# Design review: a nanobody against a sigma 54 modulation/S30EA C-terminal domain

The target was the Sigma 54 modulation/S30EA ribosomal protein C-terminal domain-containing protein of Desulfamplus magnetovallimortis, possibly just one domain of it.

Target sequence: MMKLSWKDLKTRLKKKKPFDIVVEVLDYKPMDVEDAIAELNAGKETFFVFNNSKTEQMNVLYRRYDGSMGLIQPQ

Starting nanobody: QVQLQESGGGLVQAGGSLRLSCAASGSLDSMNIMGWYRQAPGKQRELVAVIGKRRISYADSVKGRFTISRDNAKNTVYLQMDSLRPEDTAVYYCNALDIAEGGDQYWGQGTQVTVSS

Predicted structure:
Amino acid sequence: MMKLSWKDLKTRLKKKKPFDIVVEVLDYKPMDVEDAIAELNAGKETFFVFNNSKTEQMNVLYRRYDGSMGLIQPQ
Amino acid sequence: QVQLQESGGGLVQAGGSLRLSCAASGSLDSMNIMGWYRQAPGKQRELVAVIGKRRISYADSVKGRFTISRDNAKNTVYLQMDSLRPEDTAVYYCNALDIAEGGDQYWGQGTQVTVSS
């Protein structure tokens, strides 16, 4: 049985979780947008960061709220 | 400017088949990726199938039952839908994506597919 006392609630509210940053290195070989779509479709994430082989720039492919896909590219 | 027009929807019994067509008007020279999405009432639009120059991708829910294909001579993309289920009932939208330089995205008006038990 989970039972939270007033003291337990105050303790939990005062606790500050440390700000956690996990650094991930993009280690994928370059790929085109068709490949990125397959990766986004196969994975669980709502976005996929890749090195675009056609532009040689980092792109982000993502799932929009309306269910379509968006592609973010640098200028 | 590209305009997309879907056709081929209709009412079909479960287990049946339909073939959707998406005819493009205007130039498709820069259109590298085309596909189909669907939207059932009260749900978000979801990807069904995508076809590029090299690669085809399907939603897990349609793999083995649906086939996307492309006829560049006719500027047309097709979706062959076999073994249809009531859960496939939706408005199906054609989509085209120009991935050159910031990508323009074009949508058709949609065609209704209704699968009865």

Residues are numbered sequentially along each chain, not by an antibody scheme. Every structure and every verdict on binding here came from computation, not measurement.

The target's site combined a helical face (Val33, Glu34, Asp35, Ile37, Ala38 and Asn41), nearby Asp32 and Lys54, and strands and a turn running from Leu61 to Leu71. The starting nanobody laid CDR2 along the helix, with its Arg54 and Arg55 forming salt bridges to the acidic patch. Its Ile33 and Ile99 touched the helix's hydrophobic side, and its framework met the target around Asp66. Each variant was compared with the baseline, the best design up to that point.

## The helical face and the CDR3 loop

The first variant combined M34V, S57T and A100E, and was predicted to be helpful. In CDR2, Ser57 had only grazed the target's Ala38 and Asn41, whereas Thr57, with its extra methyl group, packed against Ile37 and Asn41. In CDR3, Ala100 had no lasting contact, while Glu100 formed a salt bridge with the target's Lys54. Binder position 34 made no stable contact as either residue. Both new interactions were plausible contributors, though this variant could not separate them. All three swaps entered the baseline.

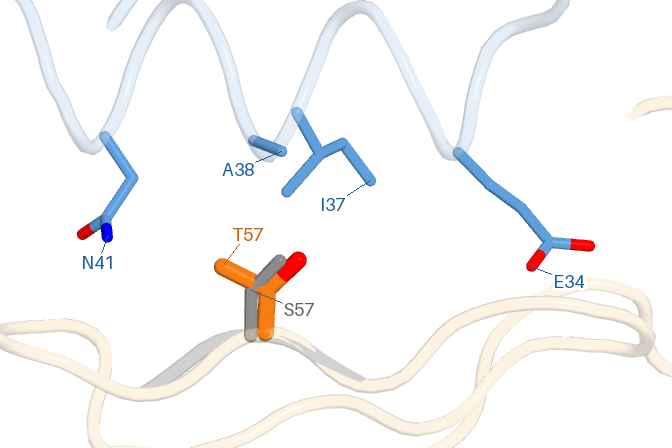
S57T beside target Glu34, Ile37, Ala38 and Asn41, with the old side chain in gray, the new one in orange and target residues in blue. The close-ups each come from a single predicted structure, whose polar contacts are dashed; the text follows the consensus of the predictions, so the two can differ.

Y58V was predicted to be harmless, with no real gain. The binder's Tyr58 hydrogen-bonded to the target's Asn41 through its backbone, and valine kept that bond, suggesting that the ring added little. The baseline retained tyrosine.

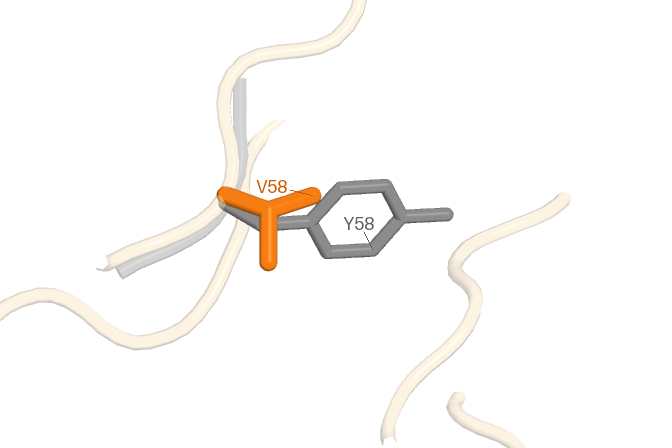
Y58V, with no target residue close enough to be drawn.

With L97A, the model judged the nanobody more likely to bind. Neither residue at this CDR3 position held a contact with the target, but the interface changed elsewhere. The binder's Glu100 gained packing against the target's Val33, and its Gln105 gained a hydrogen bond to the backbone of Met69. Meanwhile, binder Ile33 left target Glu34, and binder Gln44 lost its bond to the backbone of target Tyr65. The smaller side chain may have let CDR3 settle differently. Ala97 was carried forward.

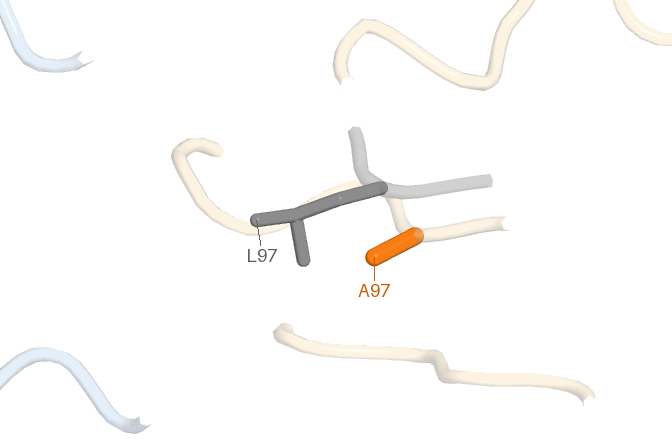
L97A, with no target residue near enough to appear.

## Around the target's Asp35 and Lys54

Together, G52K, A59G and Q105N were predicted to be very harmful, and the nanobody adopted a different pose. Where the binder's Gly52 had brushed the target's Glu34, Lys52 packed against Glu34 and Asp35 and formed a salt bridge with the latter. Binder position 59 lost its light touch on Asn41. The binder's Asn105 hydrogen-bonded to Asn41 and packed on Met69, replacing glutamine's bond to the Met69 backbone. No single swap could be blamed, but a new salt bridge did not guarantee a better complex. The baseline stood.

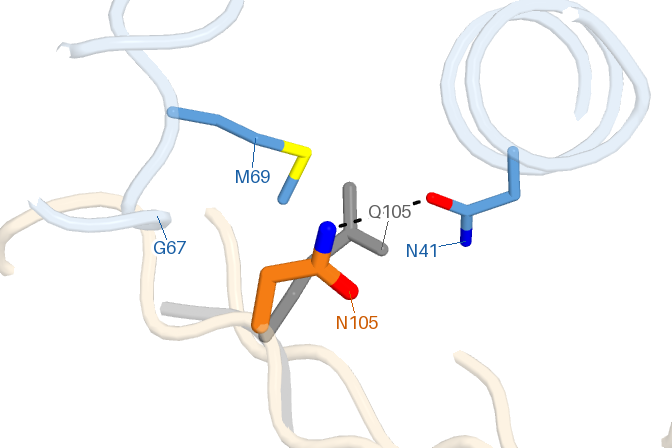
Q105N near target Asn41, Gly67 and Met69, with the old binder laid onto the new pose.

E100W left the design less likely to bind, by the model, and was dropped. Tryptophan packed against the target's Val33 and Lys54, as glutamate had, but could not form the salt bridge to Lys54. This suggested that the negative charge mattered and that a larger packing surface was no substitute.

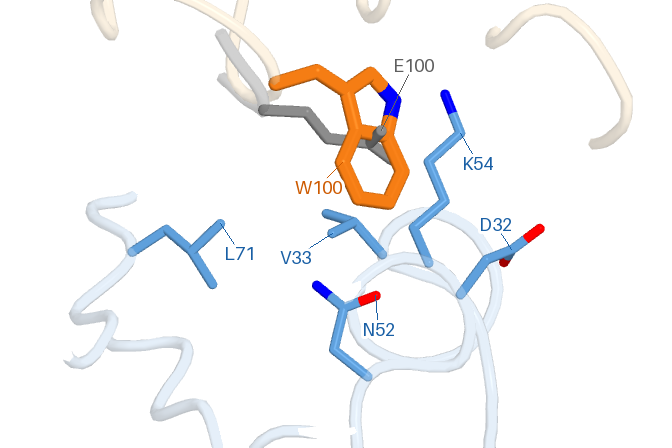
E100W among target Asp32, Val33, Asn52, Lys54 and Leu71.

A large drop in predicted binding followed V34I, R55I and E100A, and the model could no longer place the nanobody reliably. In the baseline, the binder's Arg55 had paired with the target's Asp35, packed against Glu34 and Ala38, and bonded to Glu34 through its backbone. The binder's Glu100 had paired with Lys54, while its Val34 had no regular partner. Removing two salt bridges at once was a likely cause, although the individual effects were unresolved. None of these swaps was kept.

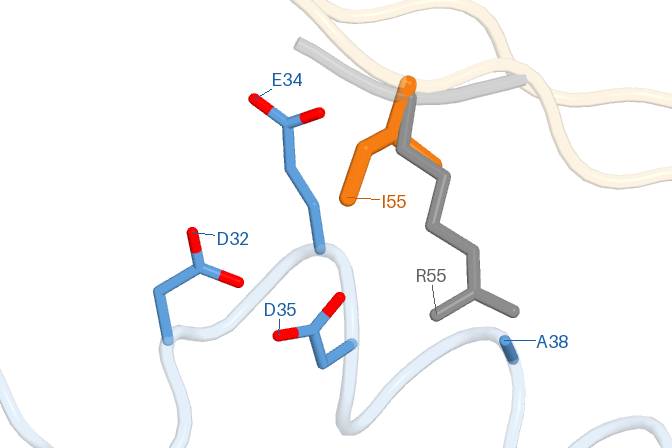
R55I near target Asp32, Glu34, Asp35 and Ala38, with the variant laid onto the earlier design's pose.

## CDR1 and CDR2 against the helix

I33V made no appreciable difference to the prediction. Isoleucine and valine both packed against the target's Ile37, so a branched hydrophobic side chain one carbon shorter apparently sufficed at this CDR1 position. Ile33 stayed in the baseline.

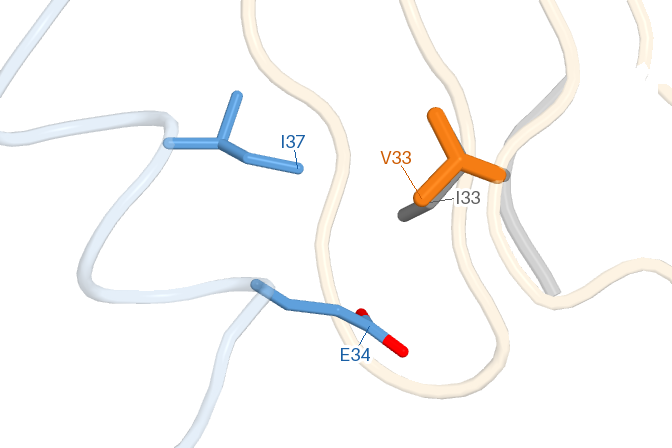
I33V beside target Glu34 and Ile37.

The model also rated K53R harmless, and the baseline kept lysine. Both residues hydrogen-bonded to the target's Glu34 through the binder's backbone, which probably explained why exchanging one positive side chain for another changed so little.

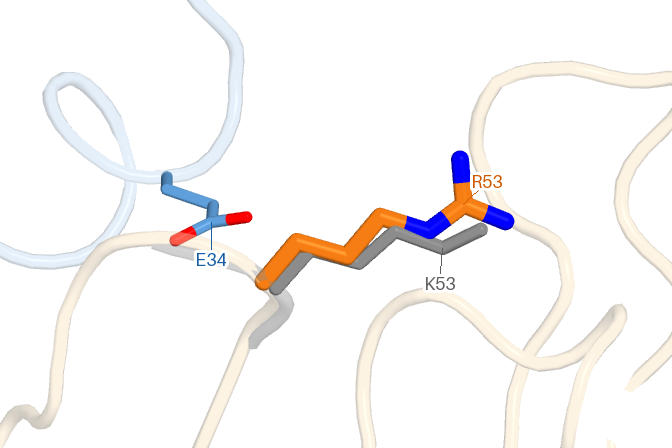
K53R beside target Glu34.

R54T was predicted to be harmful. The binder's Arg54 had formed salt bridges with the target's Asp32 and Asp35, and short, neutral threonine lost both. It kept the backbone bond to Glu34 and added another hydrogen bond to that residue, while the binder's Gln44 regained its bond to the Tyr65 backbone. These additions apparently did not make up for a long, positive side chain spanning two carboxylates. Arg54 was retained.

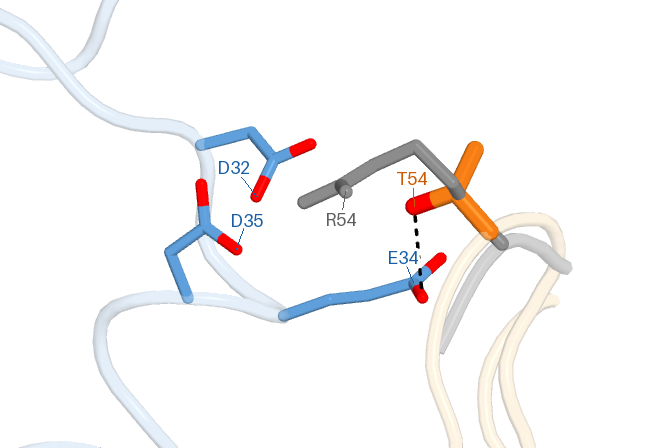
R54T facing target Asp32, Glu34 and Asp35.

Reverting an earlier swap with T57S made binding less likely, by the model. In this baseline, the binder's Thr57 packed against the target's Ala38 and Asn41, whereas serine only skimmed them and Ile37. The neighbouring Tyr58 also lost its backbone bond to Asn41. This isolated a benefit of threonine, whose methyl group probably helped seat this stretch of CDR2 on the helix, and Thr57 stayed.

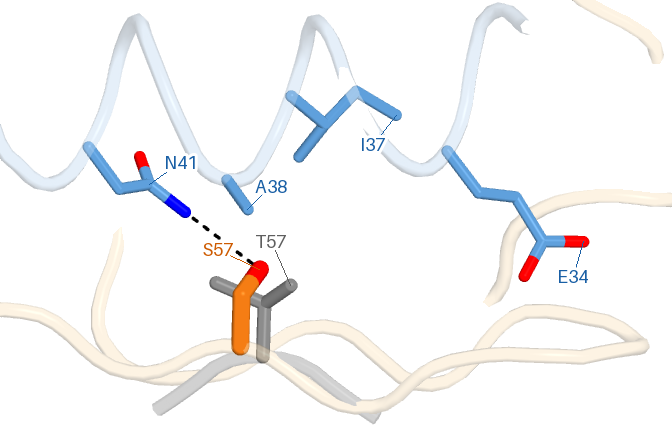
T57S beside target Glu34, Ile37, Ala38 and Asn41.

## The Asp66 turn and the CDR1 edge

Q105R was predicted to be helpful and joined the baseline. Its own contacts did not explain the result: the binder's Gln105 had bonded to the backbone of the target's Met69, while Arg105 sat near the target's Arg64, a like charge. Elsewhere, the binder's Trp107 gained a hydrogen bond and packing with Asp66, and its Thr57 lost packing against Ala38. The benefit may have come indirectly, from a closer fit of the framework against the turn.

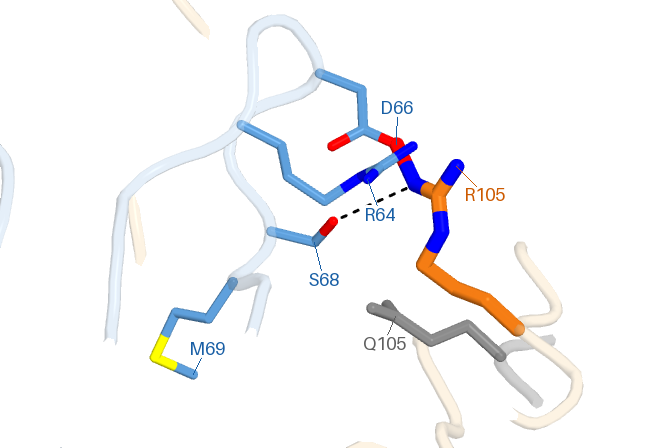
Q105R near target Arg64, Asp66, Ser68 and Met69.

The variant carrying N32K, R55M and E100H was far less likely to bind, by the model, and yielded no dependable pose. The binder's Asn32 had made only a faint contact with the target's Glu34. Methionine at binder position 55 offered length but no charge for Asp35, and histidine at position 100 removed the negative partner of the target's Lys54. The lost salt bridges were reasonable suspects, but the CDR1 swap could also have contributed. The baseline was unchanged.

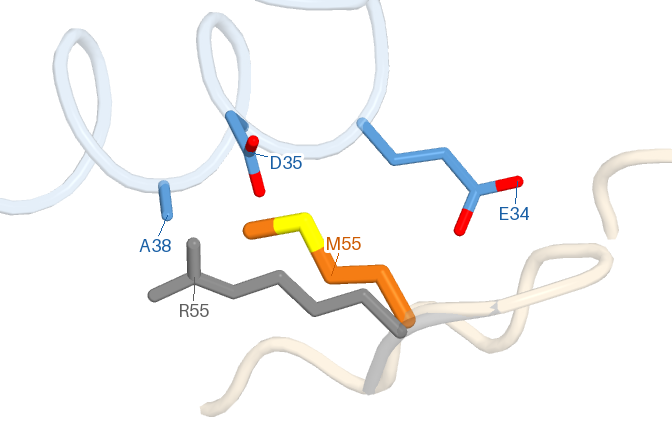
R55M near target Glu34, Asp35 and Ala38, with the variant superimposed on the earlier design's pose.

On its own, N32R was predicted to be severely harmful, again with no trustworthy placement. Asparagine's slight contact with the target's Glu34 did not account for so large an effect. A long, positive side chain may have crowded this edge or been repelled by the target's Lys54. That reading also fitted the variant with Lys32, whose result therefore could not be pinned on its lost salt bridges. Asn32 remained.

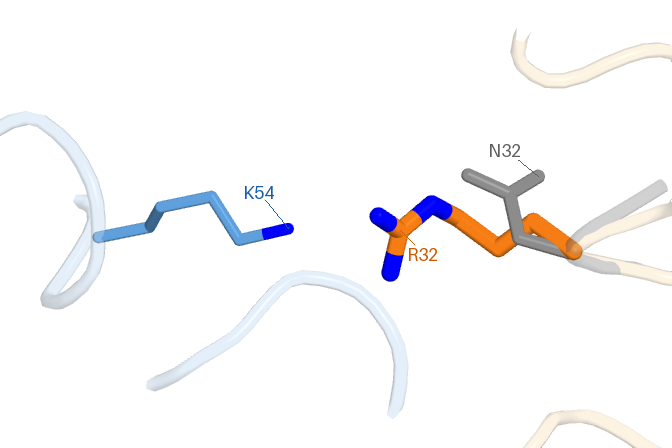
N32R near target Lys54, with the variant laid onto the earlier design's pose.

## Packing near Asn41 and the strands

A59S was harmless in the model but brought no gain, so alanine stayed. Both small side chains lay at the fringe of the interface, just reaching the target's Asn41, and the added hydroxyl found no bonding partner on the target.

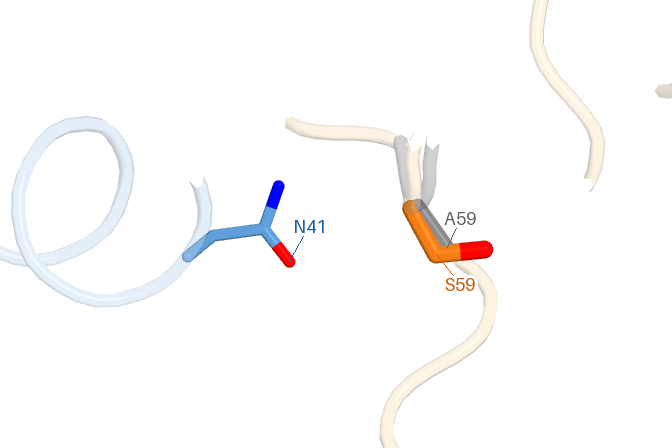
A59S beside target Asn41.

T57M lowered the predicted likelihood of binding and was set aside. The binder's Thr57 had packed against the target's Ile37 and Asn41, while methionine kept Ile37 but traded Asn41 for Ala38. With both smaller serine and longer methionine faring worse, the position seemed to suit a compact, branched residue that could rest against Asn41.

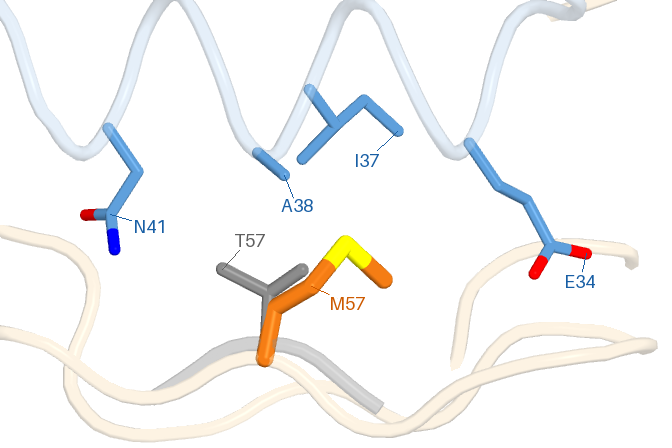
T57M against target Glu34, Ile37, Ala38 and Asn41.

The combination of G52A, I99L and E100L was predicted to be highly harmful, leaving the pose uncertain. In the baseline, the binder's Gly52 lay lightly against the target's Glu34, its Ile99 packed on Met69, Gly70 and Leu71, and its Glu100 engaged Val33 and Lys54. Alanine could have crowded the helix, Leu99 could have fitted the strand differently, and Leu100 could not form a salt bridge. These effects could not be separated, and none of the swaps was adopted.

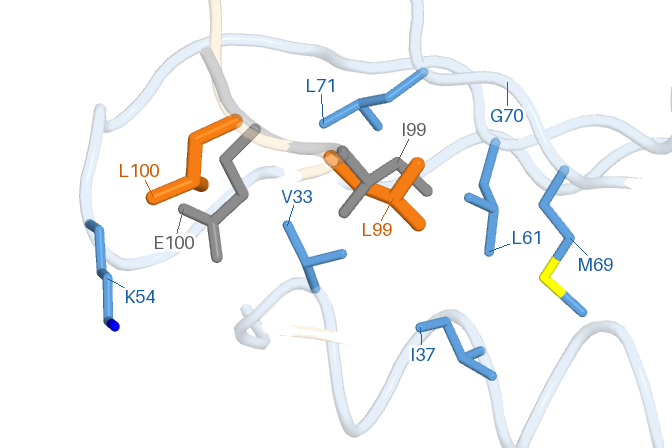
I99L and E100L near target Val33, Ile37, Lys54, Leu61, Met69, Gly70 and Leu71.

## The resulting interface

The best design carried M34V, S57T, L97A, A100E and Q105R. By the model, it was far more likely to bind than the starting nanobody, although its predicted interface was only moderately confident.

Final sequence: QVQLQESGGGLVQAGGSLRLSCAASGSLDSMNIVGWYRQAPGKQRELVAVIGKRRITYADSVKGRFTISRDNAKNTVYLQMDSLRPEDTAVYYCNAADIEEGGDRYWGQGTQVTVSS

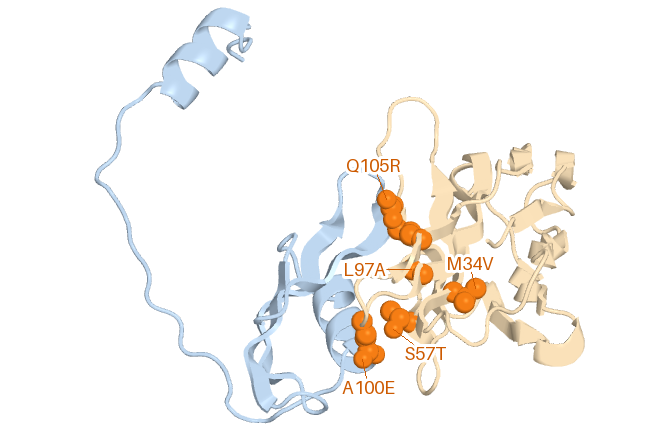
The whole final complex, with the target in pale blue, the binder in pale orange and the side chains that differ from the start as orange spheres.

The predictions favored matching charges on both sides of the helix. The binder's Arg54 and Arg55 served the target's Asp32 and Asp35, and its Glu100 served Lys54. Single swaps supported positions 54 and 100, whereas Arg55 was only ever replaced alongside other residues.

For packing, the model preferred compact threonine at binder position 57, against the target's Ile37 and Asn41, and accepted isoleucine or valine at position 33. The binder's Ile99 covered the strand from Met69 to Leu71, and its framework residues Tyr37, Arg45, Leu47 and Trp107 met the stretch from Asp66 to Met69. Small Ala97 and Arg105 were favored, probably for indirect reasons. Binder positions 53 and 58, which bonded through their backbones, and peripheral position 59 each tolerated the one alternative tried.

The predictions argued against removing the charge at binder position 54 or 100, replacing Thr57 with serine or methionine, and placing a long, positive residue at position 32. They also suggested caution with Arg55 and Gly52, since every combination that altered either was far less likely to bind in the model.